The target is a zinc ribbon-containing protein from Enterobacterales.

Target sequence: MDKVAQYYRELLASLSQQLEQGERNIDTLVEDARQRLLATGDLTPAEVENVTRAVRRDLEEFARSYDESRAQDTDSVFTRMIKESLWQELADITDKTQLEWQEVFKDVNHHGVYSSGEVVGLGNLVCERCHHSLAFYTPETLPLCPECGFDQFQRRPFQ

Starting binder: EEEYLEKEYEIKFKEIAEFAKEYIEELKKKGASEKEINRAYHLSYYILFALFLQYVKAIAKINQ

In silico complex, binder last:
Amino acid sequence: MDKVAQYYRELLASLSQQLEQGERNIDTLVEDARQRLLATGDLTPAEVENVTRAVRRDLEEFARSYDESRAQDTDSVFTRMIKESLWQELADITDKTQLEWQEVFKDVNHHGVYSSGEVVGLGNLVCERCHHSLAFYTPETLPLCPECGFDQFQRRPFQ
Amino acid sequence: EEEYLEKEYEIKFKEIAEFAKEYIEELKKKGASEKEINRAYHLSYYILFALFLQYVKAIAKINQ
């Protein structure tokens, strides 16, 4: 699983760089990346599919959260404190991301259900049966629900 | 160096997540609308993802 997490991170970084350079066709970028990962021989085809799907889904969630947050007052106390604490670099990424993500994800197709065995990079996933919450802040494989053993989850806001 | 970067990311993530939680709790206490609270949540997620992306890019550079 360390191998899958490593390739998730490398893929996300590569896609981010290409989008910053002006590329806008996310499907082409993901397909090119899929071929590169297969060519390494380090991952099975199923693992490659899991990683590429996970990165695409996480980026779509990122774009959606940006769209949902745009009406937020950018001069709020919270926003100012984060910008002061997290370096100018983070603010620069946010500005570039705003413009390019809108063009990349014009029509966000969100599949709300995640199955155990899929990779998740960043997100809060809630068991569909018992509503137990699993939070992810680094790439991990989604387990069976530790409370009830169910294998289906929905992405929900971090609480 | 990878372990160092991961540790720093985890510390920053937890700090910001805690800050966002406290801010959202304060909004709820002041009677903020559900729409305002939802926007604050999404802004928090956006910022946390930006931090995650910065971390991911740093790790990728080490492995080049």

Every structure and binding outcome here comes from computation, not measurement.

True or false: with Y9->A and H42->R, the binder no longer holds the target as well as the starting design, our current lead.

Prediction: True, it binds less well. In helix 1, the binder's Y9 hydrogen-bonds to the backbone of target Y137; in helix 2, its H42 hydrogen-bonds to target S65. The variant cannot be placed reliably. Losing the tyrosine ring or lengthening residue 42 could be responsible.

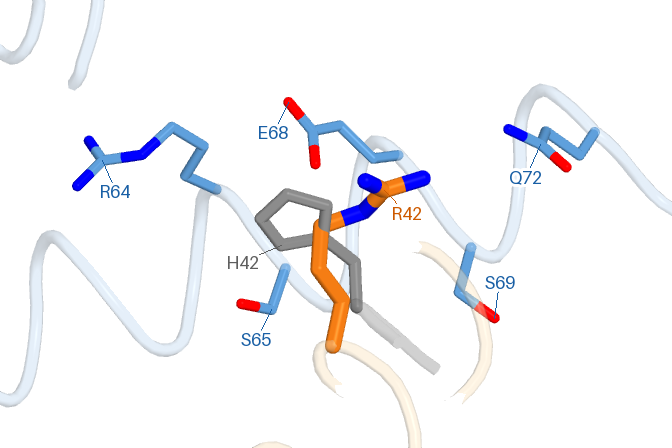
H42->R beside target S65 and E68, with the old side chain gray, the new one orange and target residues blue. Each close-up shows one of several predicted models, with close polar atoms joined by dashes; the description keeps to bonds found in a majority of the models.

Should the L53->D variant bind worse than the current lead?

Prediction: Yes, far worse. The binder's L53, in helix 2, lies against target L12 and S16, and with aspartate no dependable binding arrangement emerges. Burying a charge against a leucine probably costs too much.

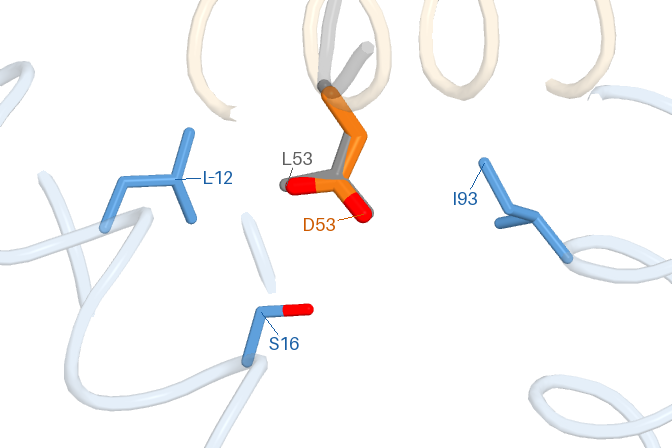
L53->D, overlaid on the earlier pose, with target L12, S16 and I93.

Is F49->E a gain-of-affinity edit?

Prediction: No, it reduces affinity sharply. The binder's F49, also in helix 2, nestles among target D58, L59, F62 and L122. The variant's position is uncertain, but glutamate would remove a ring from a largely oily pocket and bring negative charge toward target D58.

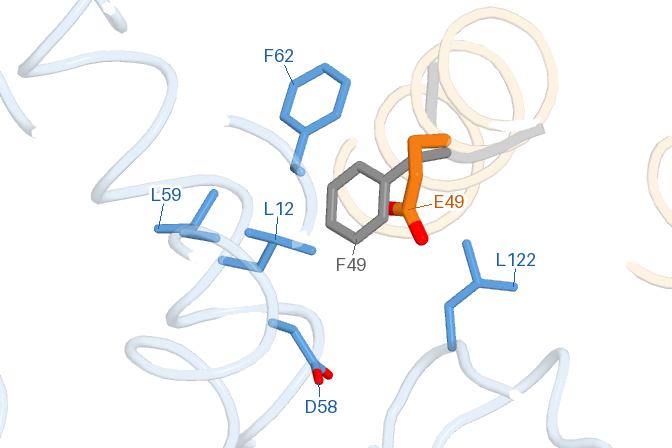
F49->E, overlaid on the earlier pose, among target D58, L59, F62 and L122.

Is binding diminished in the variant with E10->L and F19->L?

Prediction: No, it is enhanced, and this becomes the current lead. Both helix 1 positions keep their partners: binder residue 10 touches target Y137, and residue 19 touches target F78 and M81. Leucine may suit the tyrosine ring better than glutamate does, or fit the second patch better than phenylalanine, but the effects cannot be separated.

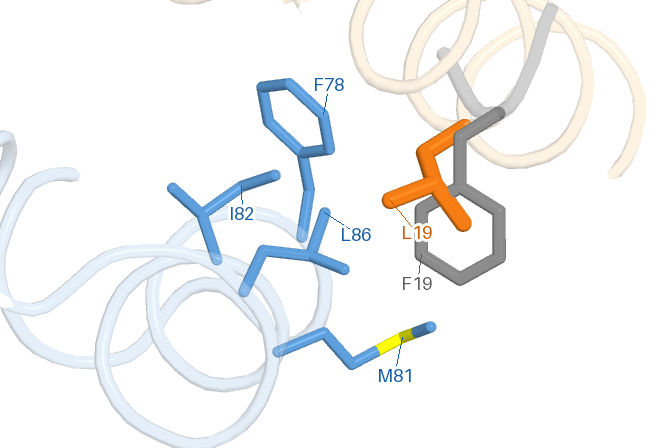
F19->L with target F78, M81, I82 and L86.

Would you tell me whether the Y41->R variant binds more tightly or more loosely than the current lead?

Prediction: More tightly, so the edit is carried forward. In helix 2, the binder's R41 keeps tyrosine's contact with target P157 and adds a hydrogen bond to the backbone of Q159, the target's last residue. Binder I24 and S44 also engage that glutamine. Arginine's reach and hydrogen-bond donors seem well suited to this tail.

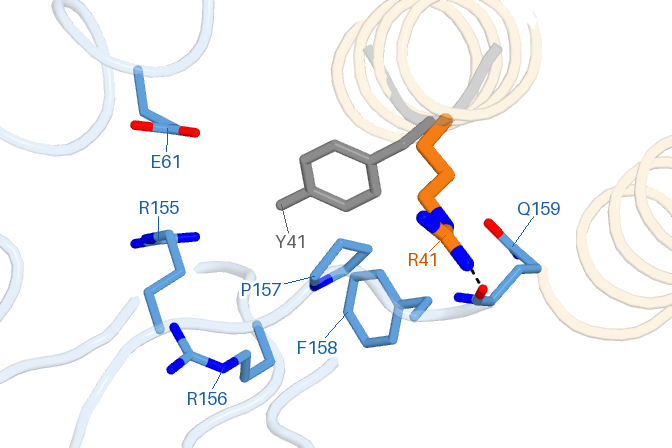
Y41->R beside target P157, F158 and Q159.

Does the variant with Y9->F, A20->W, I24->Q and A50->S bind less or more avidly than the current lead?

Prediction: Far less avidly, and the edits are dropped. No trustworthy complex forms. The binder's A20 sits against target F78 and Q159, where tryptophan may simply not fit. Yet binder Y9 also loses its hydroxyl, and I24 and A50 turn polar, so the blame cannot be assigned.

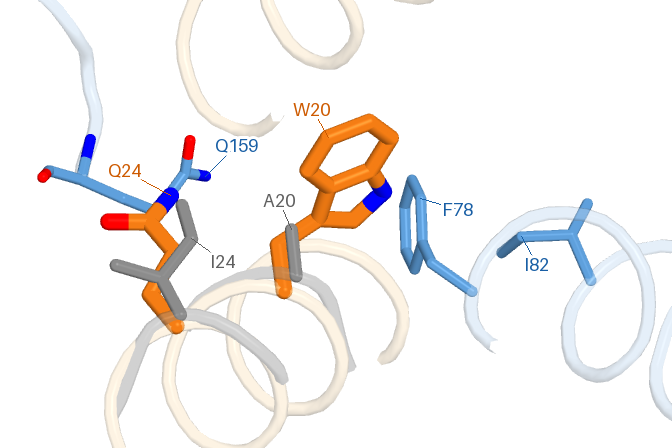
A20->W and I24->Q, overlaid on the earlier pose, with target F78, I82 and Q159.

True or false: with E6->I, E8->R, L53->V and K57->R, the binder falls short of the current lead.

Prediction: True, by a wide margin. Its placement is unresolved. Valine may be too short to replace the binder's L53 against target L12 and S16, while arginine could disturb the salt bridge from binder K57 to target E20. The binder's E6 touches only target T138, and its E8 has no regular partner.

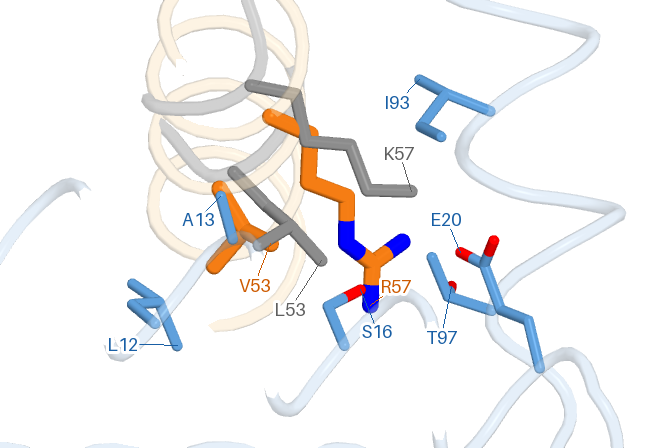
K57->R and L53->V, overlaid on the earlier pose, with target L12, S16 and E20.

Should we expect the E6->K variant to bind worse than the current lead?

Prediction: No, about the same, and the lead stays. Near the start of helix 1, binder residue 6 touches target T138 with either side chain. Tolerance of a reversed charge suggests a peripheral contact with little electrostatic preference.

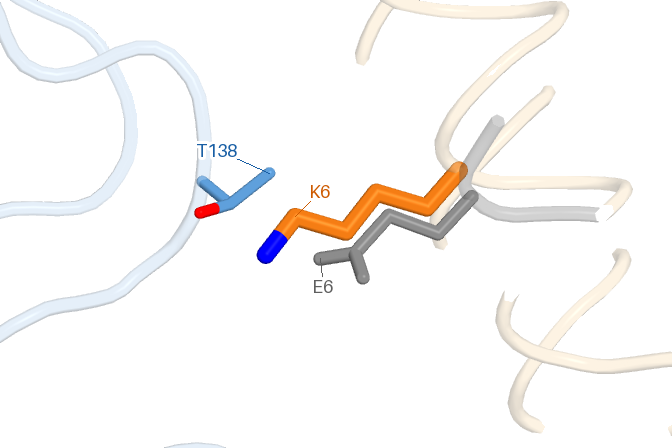
E6->K next to target T138.

Does Y46->E bring a gain in affinity?

Prediction: No, it reduces affinity. In helix 2, the binder's Y46 rests against target F62, S65, Y66 and T97, hydrogen-bonding to T97 and the T94 backbone. Glutamate still reaches target F62 and Y66, but trades those bonds for one to target S69. That apparently cannot repay the lost bonds and aromatic surface.

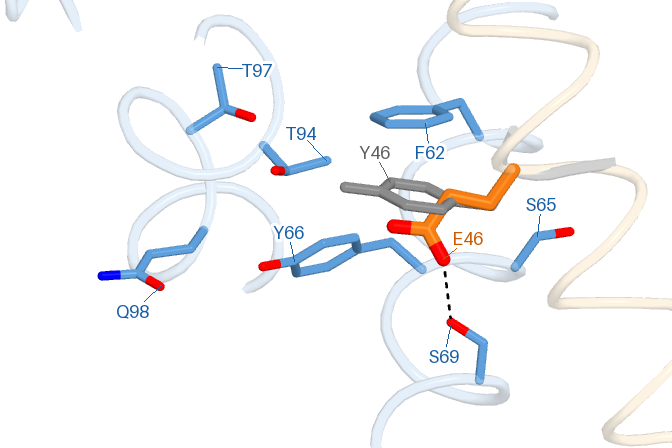
Y46->E among target F62, Y66, S69, T94 and T97.

Is binding diminished by E8->L, L10->T, F13->Y and K35->R together?

Prediction: Yes, greatly diminished. Binder residues 8 and 35 have no lasting target contact before or after. The binder's T10 still meets target Y137, with less nonpolar surface, and its Y13 keeps target L122 and Y137 but leaves F158. The target's tail shifts: Q159 loses its hydrogen bonds to binder R41 and S44, while F158 finds new partners. These changes single out no one edit.

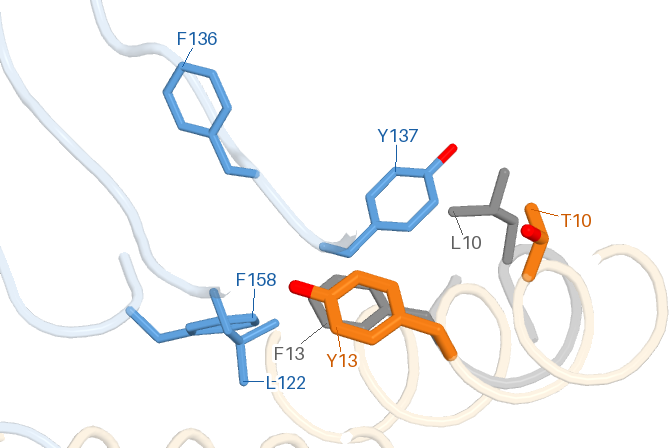
F13->Y and L10->T with target L122, Y137 and F158.

Would you say the variant with L19->F and K35->M binds more tightly or more loosely than the current lead?

Prediction: Much more loosely. The binder's F19 presses on target F78 and M81, which leucine only grazes in the lead, and residue 35 remains without a steady partner. Elsewhere, binder I16 leaves target L86, and binder L53 leaves target S16. The larger ring may displace its neighbors, consistent with the earlier gain involving leucine here, though neither variant isolates position 19.

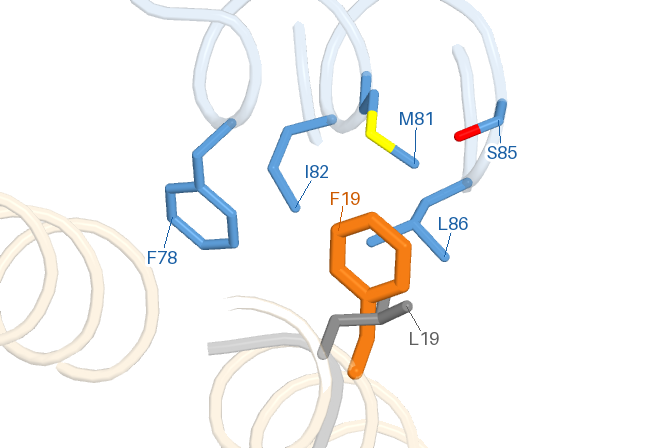
L19->F with target F78, M81 and I82.

May I ask whether the variant with E6->K, F13->Y, S44->A and A50->L binds less or more avidly than the current lead?

Prediction: More avidly, and all four edits are carried forward. In helix 2, the binder's A50 hardly reaches the target, whereas L50 meets target F62 and L90, plausibly filling a hydrophobic gap. Binder A44 gives up serine's hydrogen bond to target Q159 and touches target F158, as do binder A17, A20 and K21.

The binder's Y13 retains target L122 and Y137, and its K6 only brushes target T138. E6->K is neutral alone and F13->Y also occurs in a losing variant, so positions 44 and 50 are tempting explanations, but neither is tested separately.

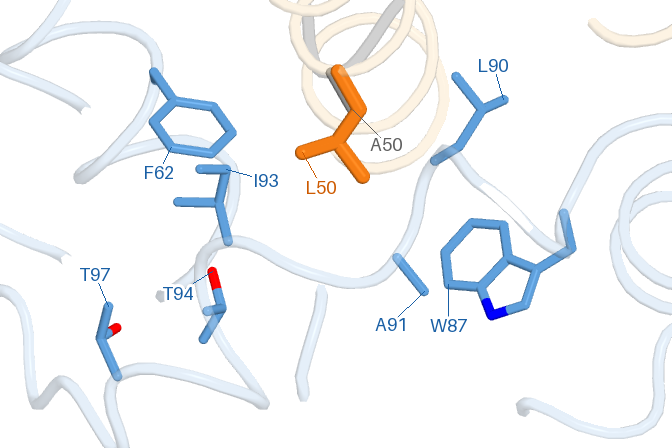
A50->L with target F62, L90 and I93.

True or false: with Y13->F, L19->I, R39->K and L43->Y, the binder no longer matches the current lead.

Prediction: True, it binds far less well. The model cannot settle on a complex. The binder's L43 lies between target S69 and F78, where tyrosine could be too bulky, and isoleucine at 19 changes the shape presented to target F78 and M81. Binder R39 touches target A71, and earlier leads accommodate F13. Crowding near target F78 is one possible cause.

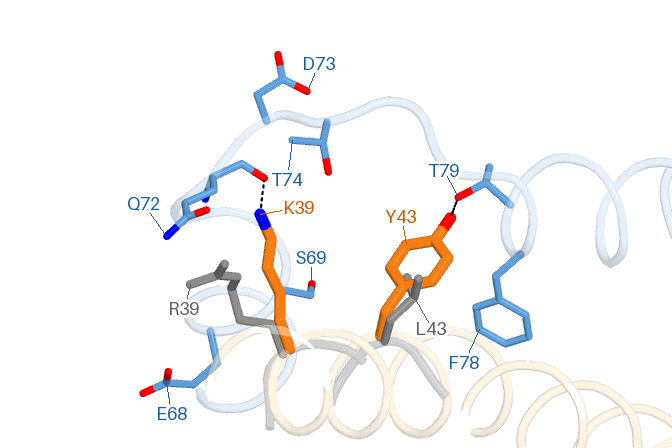
L43->Y and R39->K with target S69, Q72 and F78.

Should the variant with I24->V, A44->L, F49->P and F52->H bind worse than the current lead?

Prediction: Yes, much worse, with no credible docking. Proline removes the binder's F49 ring and probably distorts helix 2. Histidine puts a polar ring where binder F52 meets target Y8, L12, G121, L122 and P139. The other two edits reshape the surface holding target F158, so several causes are plausible.

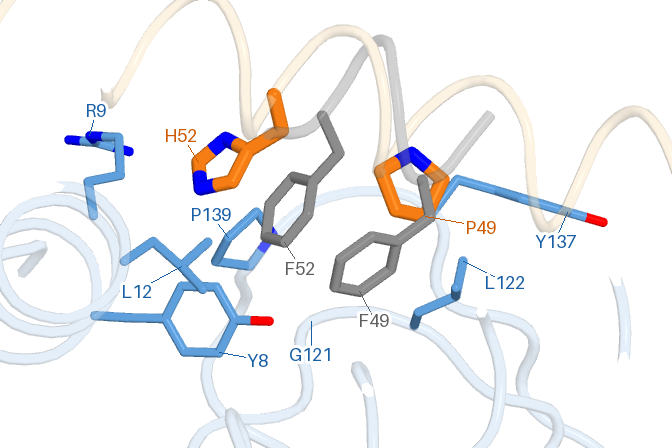
F52->H and F49->P, overlaid on the earlier pose, with target Y8, L12, L122 and P139.

Do H42->R and Y46->F together give a gain in affinity?

Prediction: No, affinity falls steeply. The binder's R42 forms salt bridges with target E61 and E68, but loses histidine's hydrogen bond to target S65 and approaches the positive target R64. Binder F46 keeps tyrosine's contacts with target F62, S65 and Y66. Both variants containing R42 fare worse, which casts suspicion on it without isolating it. New salt bridges do not guarantee a better design.

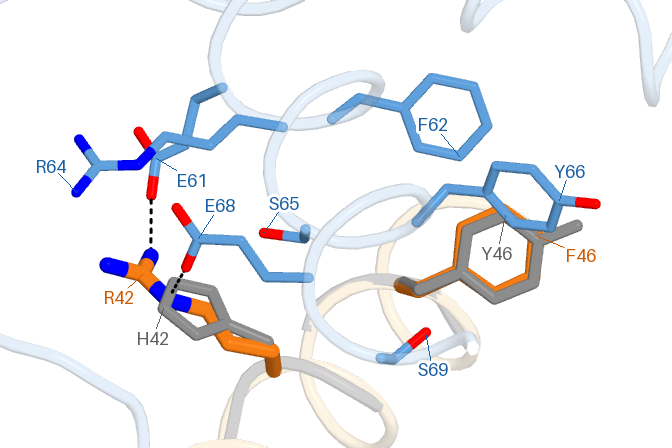
H42->R and Y46->F with target E61, F62, R64, S65 and E68.

Is binding diminished in the variant with A17->G, F49->W, F52->E and I59->L?

Prediction: Yes, severely, and its position on the target is in doubt. Tryptophan may overfill the pocket around binder F49, while glutamate brings charge into the nonpolar surroundings of binder F52. Glycine could loosen helix 1 beside target F158, and the edit at binder residue 59 alters a contact with target R9. Their shares of the loss are unknown.

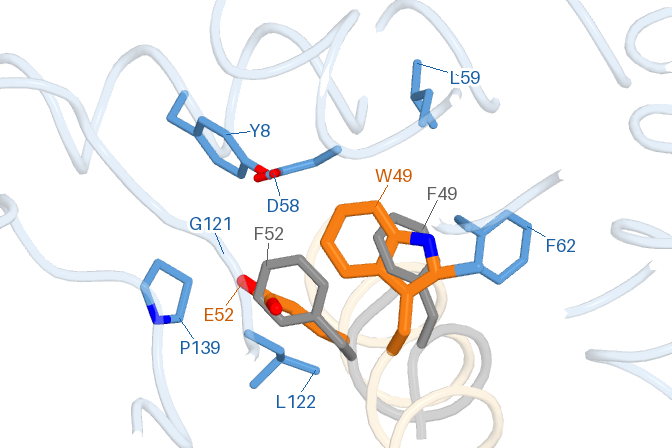
F49->W and F52->E, overlaid on the earlier pose, with target Y8, F62, L122 and P139.

The best design overall carries E6->K, E10->L, F13->Y, F19->L, Y41->R, S44->A and A50->L. It is predicted to bind far better than the start, with a confidently modelled interface.

Final binder: EEEYLKKEYLIKYKEIAELAKEYIEELKKKGASEKEINRARHLAYYILFLLFLQYVKAIAKINQ

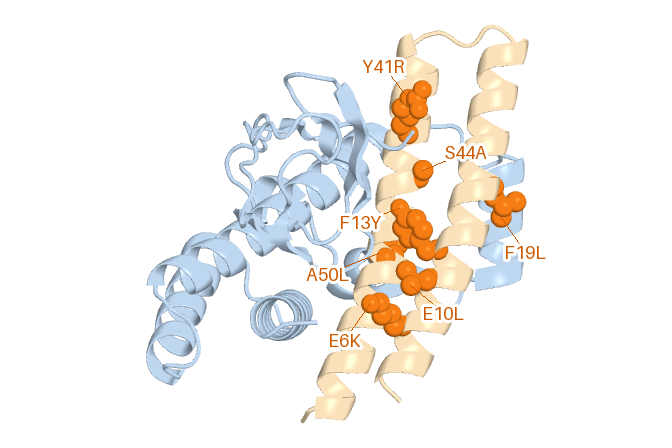
The final complex, with the target pale blue, the binder pale orange and side chains that differ from the start as orange spheres.

What does this target want? The predictions favor a hydrophobic core on the binder's helix 2: phenylalanines at 49 and 52 and leucine at 53, gathered around target L12 and L122, with tyrosine at 46 against target F62 and Y66. Acidic residues at 46, 49 and 53 each weaken predicted binding on their own.

Around that core, the predictions favor arginine at binder position 41 to reach the target's tail. On evidence from combined edits, they also favor leucines at binder positions 10, 19 and 50, and alanines at 20 and 44 beside target F158. The best design retains polar links from binder Y9 to target Y137, H42 to target S65, Y45 to target L122 and R155, and K57 to target E20. Binder position 6 accepts either charge. The predictions argue against charge in the core and, more tentatively, against arginine at binder position 42 or bulkier side chains facing target F78.